Mutating a nanobody against a putative pre-16S rRNA nuclease

The target was a putative pre-16S rRNA nuclease from Burkholderiales, possibly a single domain of it: MPGEPRRAGAEETLLAFDFGTKKIGIAIGNTLTRQATPMEIIHSEVRDVRFGRIAALLREWQPQRLIVGLALAADGGEQEATARCRRFANQLHGRFGLPVELVDERGSSMQAQALLGTNAPDDAAAAAVILQRYLDSLPA

The starting nanobody (VHH), numbered sequentially along the chain rather than by an antibody scheme: QVQLQESGGGLVQAGGSLRLSCVASGRISSYNAMVWFRQAPGKERKFVAAILRSYTRYAESVKGRFTISRDNAKNTVHLQMNSLKPEDTAVYYCHSFNFRSNEHYWGKGTQVTVSS

Backbone model:
Amino acid sequence: MPGEPRRAGAEETLLAFDFGTKKIGIAIGNTLTRQATPMEIIHSEVRDVRFGRIAALLREWQPQRLIVGLALAADGGEQEATARCRRFANQLHGRFGLPVELVDERGSSMQAQALLGTNAPDDAAAAAVILQRYLDSLPA
Amino acid sequence: QVQLQESGGGLVQAGGSLRLSCVASGRISSYNAMVWFRQAPGKERKFVAAILRSYTRYAESVKGRFTISRDNAKNTVHLQMNSLKPEDTAVYYCHSFNFRSNEHYWGKGTQVTVSS
Repeated sequence: MPGEPRRAGAEETLLAFDFGTKKIGIAIGNTLTRQATPMEIIHSEVRDVRFGRIAALLREWQPQRLIVGLALAADGGEQEATARCRRFANQLHGRFGLPVELVDERGSSMQAQALLGTNAPDDAAAAAVILQRYLDSLPA
Repeated sequence: QVQLQESGGGLVQAGGSLRLSCVASGRISSYNAMVWFRQAPGKERKFVAAILRSYTRYAESVKGRFTISRDNAKNTVHLQMNSLKPEDTAVYYCHSFNFRSNEHYWGKGTQVTVSS
């Protein structure tokens, strides 16, 4: 366990996004540690401000892969929010050239609220739940 | 190069508190995530809490009872453990991971034993 990553397969740093029209929650993790940590909430609705901040985070943290929560309806069906999440993922890929994975986010906001024990939502915590689901899905 | 040394473990009654410390021999930067793991006998090492700059995350089983903090001036990370339960009994390990260099280090661990 201690020491360097000596396994087959590449070590990756990941940023995950809980996309919303008003706020974007962001979390960070690494495939070596397999732990997600909430990082930041972007509060602006302005496209250039949002992507400018995302660009700065990518430059600072140098992730190899991006994760976007996919807002499905409770029954797994597509909805307007789903289309917005797919569009956001496409914009990330188009602007920055990094691979983008979509992860089912059903229940992630409620799970984050329940764990915090407050009525104050934390979109960065929701992003961390999304990223943790991705990390937990990877082969050992 | 960096060595991590945990301290503050011991024997405590259920409901009691302990404060663990992890001191790094080399500089830890704002790109280091500092993480506590614990391992009970015969079990896998499990995540407890992490801190990266001001951002924190806790395992569900310890949320509300444990608080992670860091003192960058002293290269130290703390884990304040309140309302301890027998199920918290484990060896607690400090871990450091740097997101810029991908270097990581483990401490030797400190035993925490919670009696009923």

Nothing here was measured experimentally; all structures and binding effects were computational predictions.

1. The binder with N102Q was predicted to be a hit comparable to the reference, at this point the starting nanobody. N102, in CDR3, lay against target E11, and glutamine did the same with an amide one carbon longer. Elsewhere, binder R57 stopped packing against target Q132, at no apparent cost. The mutation was not kept.

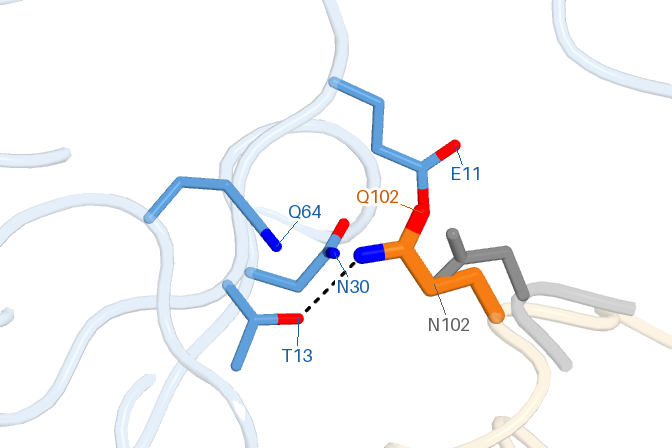
N102Q near target E11, T13, N30 and Q64, with the old side chain in gray, the new one in orange and target residues in blue. Here and below, any dashes link polar atoms that lie close in one sampled model; a bond that most other predictions lack is treated as absent in the text.

2. Carrying Y31N, the binder was expected to attach far less firmly. In CDR1, Y31 had hydrogen-bonded to target E60 and packed against both E60 and W61, whereas asparagine only grazed W61. Tyrosine offers a broad ring with a hydrogen-bond donor at its tip, and a short amide probably could supply neither the surface nor the reach. New contacts elsewhere, including a hydrogen bond from binder N102 to target T13, did not compensate, and Y31 stayed.

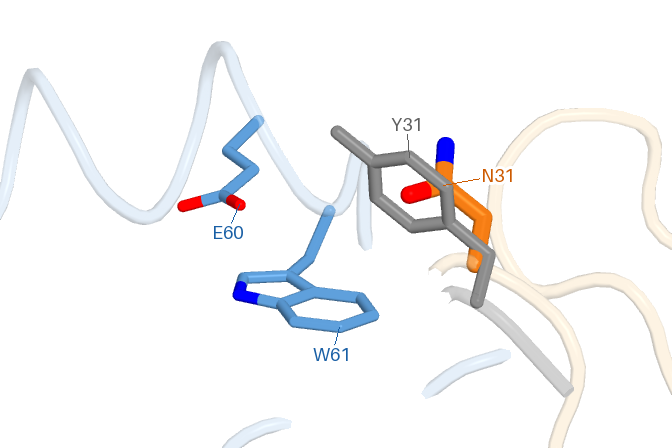
Y31N beside target E60 and W61.

3. R57Y yielded a binder predicted to grip the target more firmly than the reference. This CDR2 arginine had hydrogen-bonded to target Q35, Q132 and the backbone of A36. Tyrosine gave up those bonds and rested against target P38 and L115, while the binder's framework E60 gained a contact with target A114. Proline and leucine are good nonpolar partners for an aromatic ring, so covering them may have been worth more than polar bonds that compete with water. This variant became the reference.

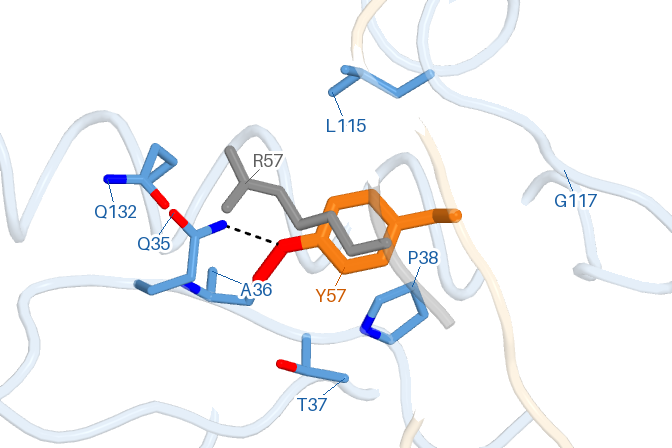
R57Y among target Q35, A36, P38, L115 and Q132.

4. N102Q, now on the R57Y background, made a weaker predicted hit than the reference. Both amides packed against target E11, so the contacts did not explain the drop. A mutation that had looked neutral on the starting sequence was unfavorable here, and N102 was retained.

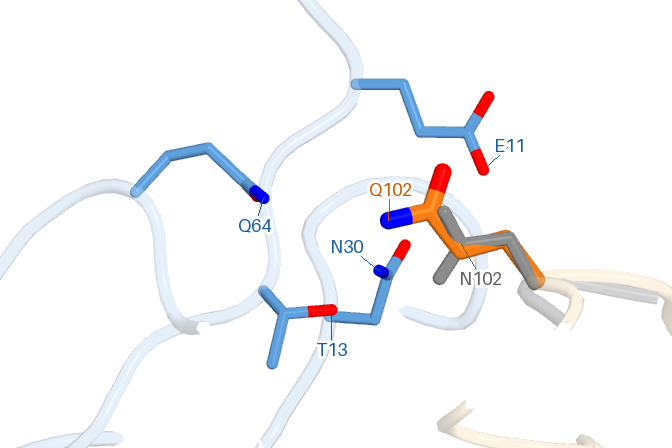
N102Q with target E11, T13, N30 and Q64.

5. With L52A/Y58D/H104Q, the binder was predicted to attach far less firmly. In CDR2, L52 had packed against target T37 and W61, and Y58 had brushed L115 and L116; in CDR3, H104 had leaned on target L32. The variant could not be placed reliably on the target, so there were no new contacts to interpret. Shrinking the leucine or putting a charge near the target's leucines could each have hurt, but no mutation could be blamed individually. The set was discarded.

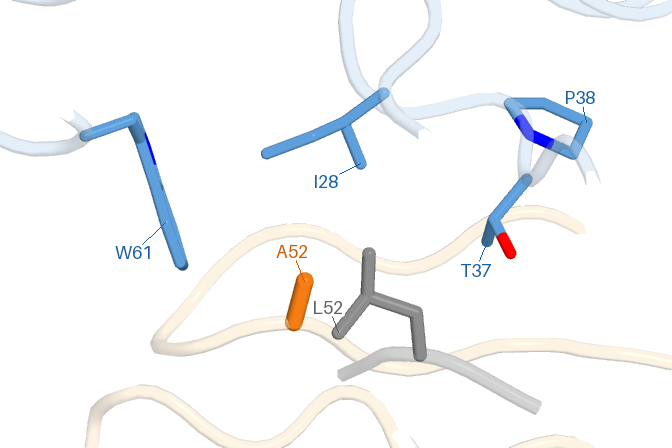
L52A, one mutation of the set, near target I28, T37, P38 and W61.

6. F97S gave a binder whose computed grip was far looser than the reference's. The CDR3 phenylalanine had packed against target N30 and T33, which serine hardly reached, and the contact between binder E60 and target A114 also disappeared. Even polar residues such as asparagine and threonine offer surface for a ring to cover, and serine probably left that surface unfilled. F97 stayed.

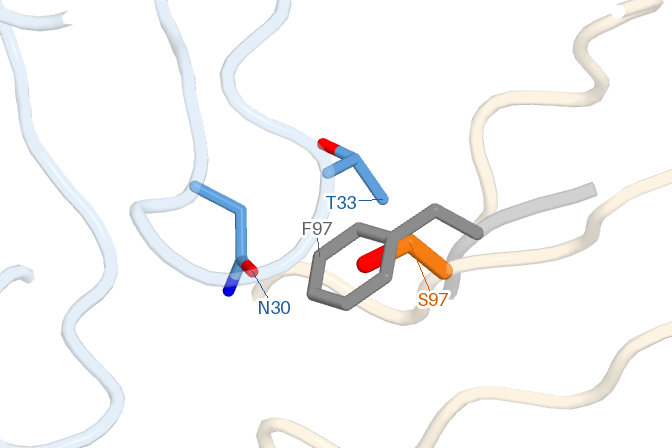
F97S facing target N30 and T33.

7. The Y57W binder was modelled as a weaker hit than the reference. Tryptophan kept tyrosine's contacts with target P38 and L115 and extended to A125 and A128, while binder K63 regained its contact with L115. The wider contact did not account for the poorer result. Perhaps the larger ring fitted awkwardly, but in any case touching more of the target was not enough, and Y57 remained.

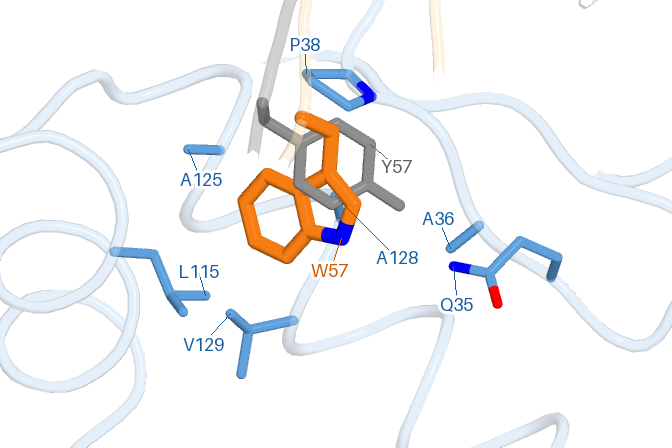
Y57W among target P38, L115, A125 and A128.

8. Carrying Y55R, the binder was expected to attach about as firmly as the reference. Y55, in CDR2, had lain against target P38, M39 and E40. Arginine kept P38 and M39, lost E40 and formed a salt bridge with target D122. Surface salt bridges often bring little net gain because both charges must shed water, which may have been the case here. The reference was unchanged.

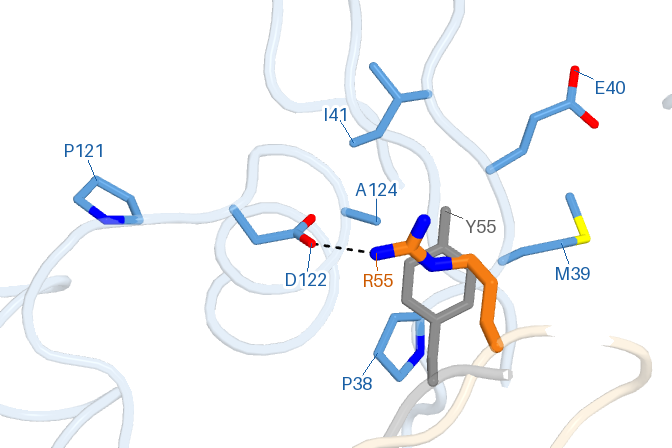
Y55R near target P38, M39, E40 and D122.

9. Y57D produced a binder predicted to hold the target less firmly. Aspartate still touched target P38 but no longer reached L115, and it brought a charge to a largely nonpolar patch. With arginine, tryptophan and aspartate all behind tyrosine, the site seemed to prefer an uncharged ring of moderate size. Y57 was kept.

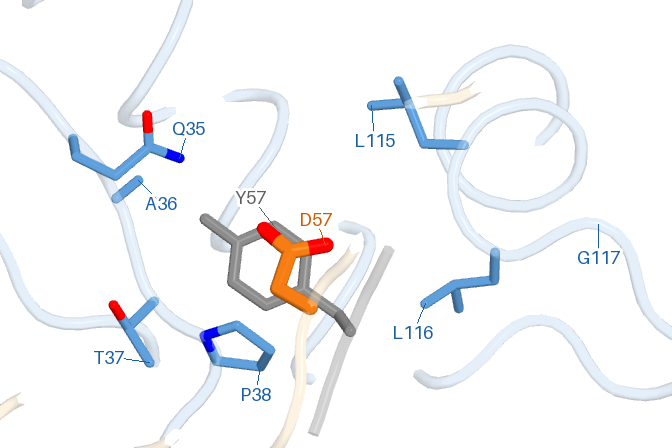
Y57D beside target P38 and L115.

10. The binder with F97L was a far weaker predicted hit than the reference. Leucine packed against the same target residues, N30 and T33, but binder Y31 lost its hydrogen bond to target E60. Binder F99 and N102 gained hydrogen bonds to target T13, with no rescue. Taken with F97S, this suggested that phenylalanine's size and flat shape mattered, possibly by helping to seat the rest of the interface. F97 again stayed.

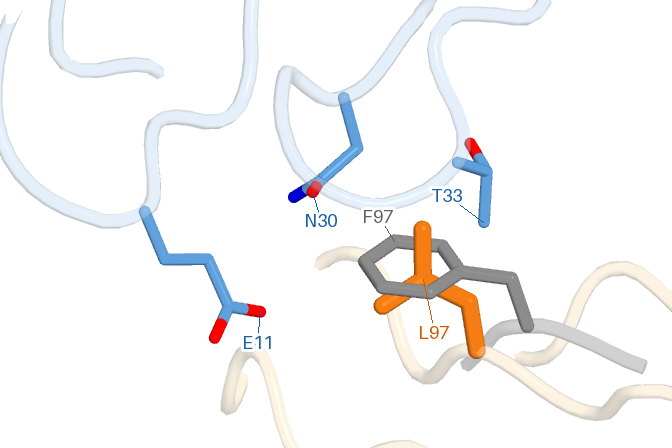
F97L with target E11, N30 and T33.

11. With Y55V, the binder was predicted to attach more firmly than the reference. Valine kept only the contact with target P38, giving up tyrosine's contacts with M39 and E40, so the contacts alone did not explain the gain. Since tyrosine and arginine had performed alike, one reading is that a compact side chain covered the proline without the cost of accommodating a long one. Valine also suits the beta-strand geometry common in this part of a nanobody. The R57Y/Y55V variant became the reference.

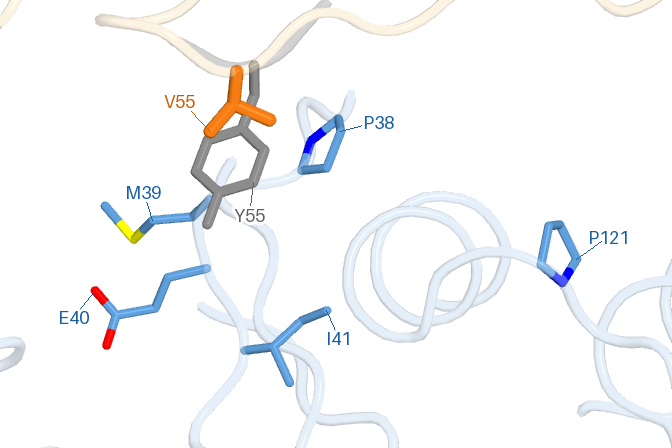
Y55V near target P38, M39 and E40.

12. R53Y/H95L/N102R yielded a binder with a far weaker predicted grip, and its position on the target shifted. In CDR2, tyrosine kept R53's packing against target W61 but lost its salt bridge to target E60. In CDR3, L95 touched target L32 as well as the T33 that histidine had contacted. R102 reached target A8, E12 and Q64, hydrogen-bonding to Q64 and the backbone of E11. The lost salt bridge was a plausible cause, but the three mutations were not separated, and none was kept.

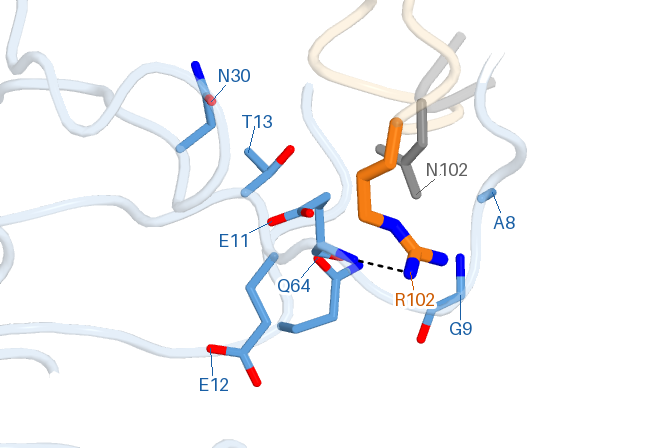
N102R, one mutation of the set, near target A8, E11, E12 and Q64.

13. N102Q on the R57Y/Y55V background was computed to be a weaker hit than the reference. Here N102 both packed against target E11 and hydrogen-bonded to it, whereas glutamine only skimmed E11, T13 and Q64. The shorter amide may have fitted better, although the lost bond could not explain variant 4, and variant 1 had shown no penalty. Glutamine had helped on none of these backgrounds, and N102 stayed.

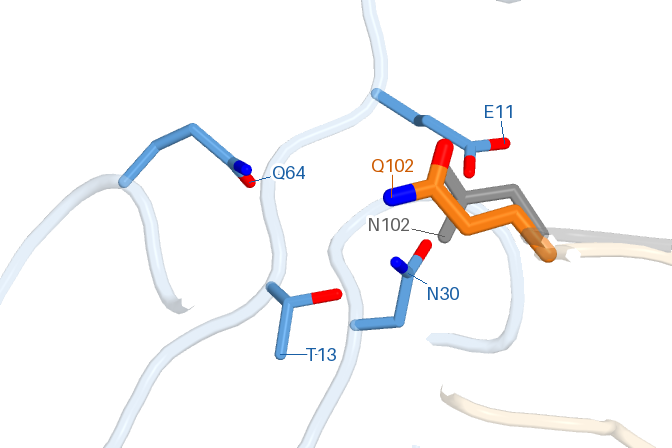
N102Q alongside target E11, T13 and Q64.

14. Carrying S30Q, the binder was expected to attach with about equal firmness. This CDR1 serine had only grazed target W61, and glutamine made similarly faint contact with W61 and target E60. The position appeared to lie on the rim of the interface, where a longer polar side chain changed little. The mutation was not carried forward.

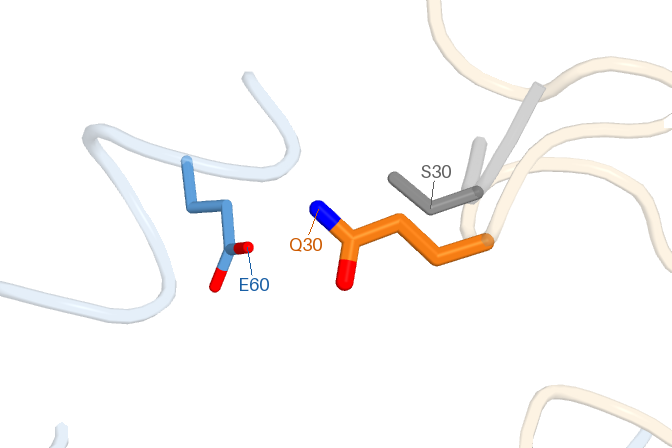
S30Q near target E60.

15. I28L/A33V/H104Q gave a binder predicted to grip more firmly than the reference. Binder position 28, in CDR1, made no consistent target contact as either isoleucine or leucine. Nearby, V33 packed against target T37, where alanine had made no lasting contact. In CDR3, Q104 lightly touched target L32 and T33, much as histidine had brushed L32, and binder F99 lost its contact with target T13. Valine filling a small gap was an appealing explanation, but no variant isolated it. H104Q, also present in variant 5, was evidently tolerable in this combination. All three mutations entered the reference.

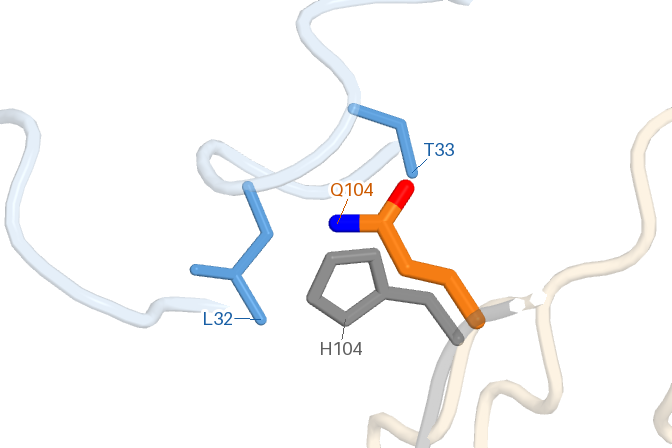
H104Q, one mutation of the set, beside target L32 and T33.

16. The F99L binder was predicted to be a far weaker hit than the reference. Like the CDR3 phenylalanine it replaced, leucine packed against target I28, G29 and W61, and its backbone added a hydrogen bond to target T13. Binder R100 gained a contact with target Q62, while H95 lost its contact with T33. These changes hardly accounted for so large a drop. A flat ring may have fitted against the glycine and tryptophan more closely than a branched chain could. F99 was retained.

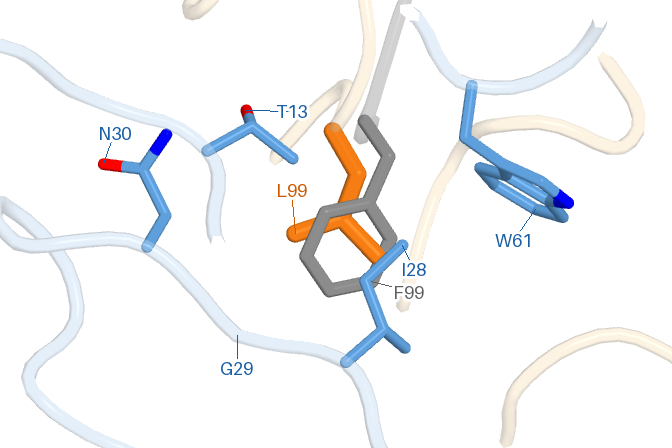
F99L among target T13, I28, G29 and W61.

17. With Y31D, the binder was expected to attach far less firmly. Aspartate still touched target W61 but replaced the hydrogen bond to target E60 with a negative charge close to that glutamate. Binder L52 also lost its packing against W61. Repulsion probably contributed, but neutral asparagine had fared very poorly too, so the common problem was likely the loss of tyrosine's ring and hydroxyl. Y31 stayed.

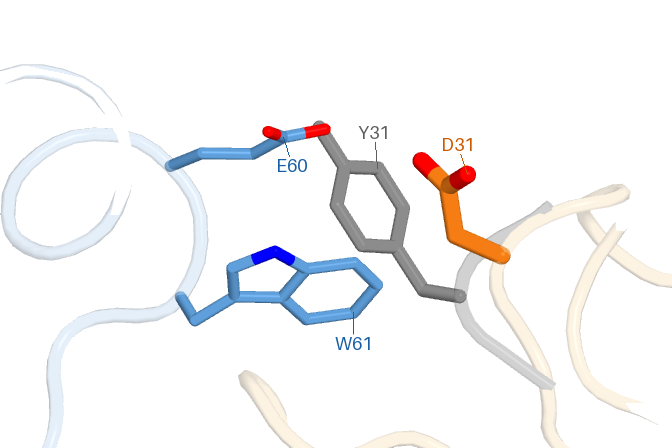
Y31D facing target E60 and W61.

18. A59W yielded a binder predicted to grip about as firmly as the reference. The alanine, at the end of CDR2, had scarcely reached target L115, and tryptophan packed against it. As with Y57W, more bulk near this target helix brought no benefit, though here it was tolerated. The mutation was not adopted.

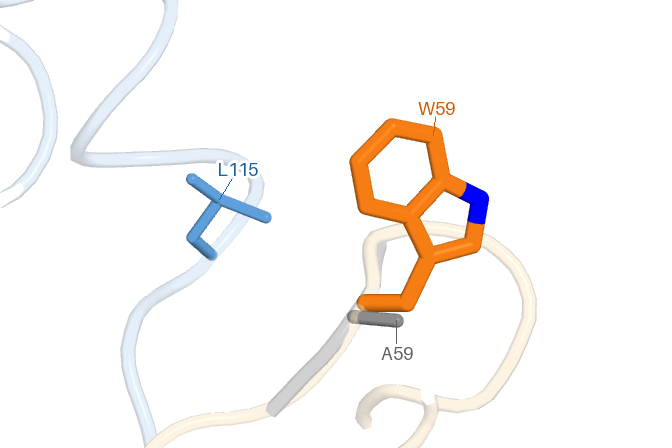
A59W next to target L115.

The best design overall was variant 15, carrying I28L/A33V/Y55V/R57Y/H104Q. It was predicted to bind far better than the starting nanobody, and its interface was modelled with confidence.

Its sequence was: QVQLQESGGGLVQAGGSLRLSCVASGRLSSYNVMVWFRQAPGKERKFVAAILRSVTYYAESVKGRFTISRDNAKNTVHLQMNSLKPEDTAVYYCHSFNFRSNEQYWGKGTQVTVSS

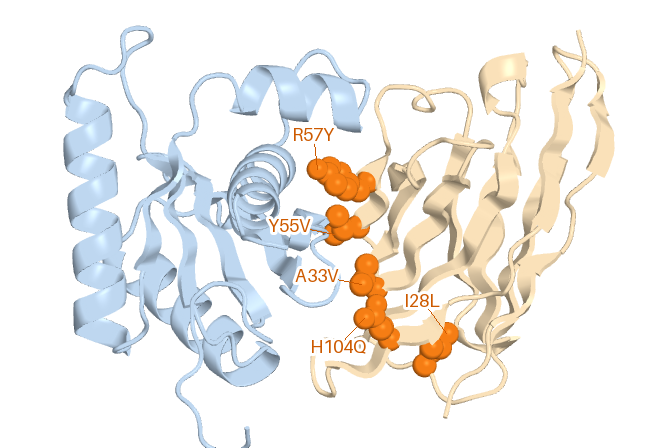
The final complex, with the target in pale blue, the binder in pale orange and side chains that differ from the start as orange spheres.

The predictions favored aromatic side chains at binder positions 31, 97 and 99, where every replacement tried caused a large loss. Y31 packed against target E60 and W61 and hydrogen-bonded to E60, F97 covered target N30 and T33, and F99 lay against target I28, G29 and W61. Binder L52 and R53 also packed against W61, with R53 forming a salt bridge to target E60. Both looked worth preserving, although they were only changed in combinations.

Around target P38, the predictions favored a compact valine at binder position 55 and a tyrosine at 57, which in the final model also touched target A128. Binder V33 against target T37 belonged to a favorable set, without separate evidence of its own. Asparagine was the safer choice at binder position 102, ending with a hydrogen bond to target N30 and packing against L32. Binder positions 30 and 59 tolerated larger residues without a gain.

The changes to avoid, by these predictions, were short polar or acidic residues at binder position 31, leucine in place of either CDR3 phenylalanine, serine at 97, and a charged residue or tryptophan at 57. Extra hydrogen bonds, salt bridges and bulk did not reliably help; this target appeared to reward side chains of the right shape and size.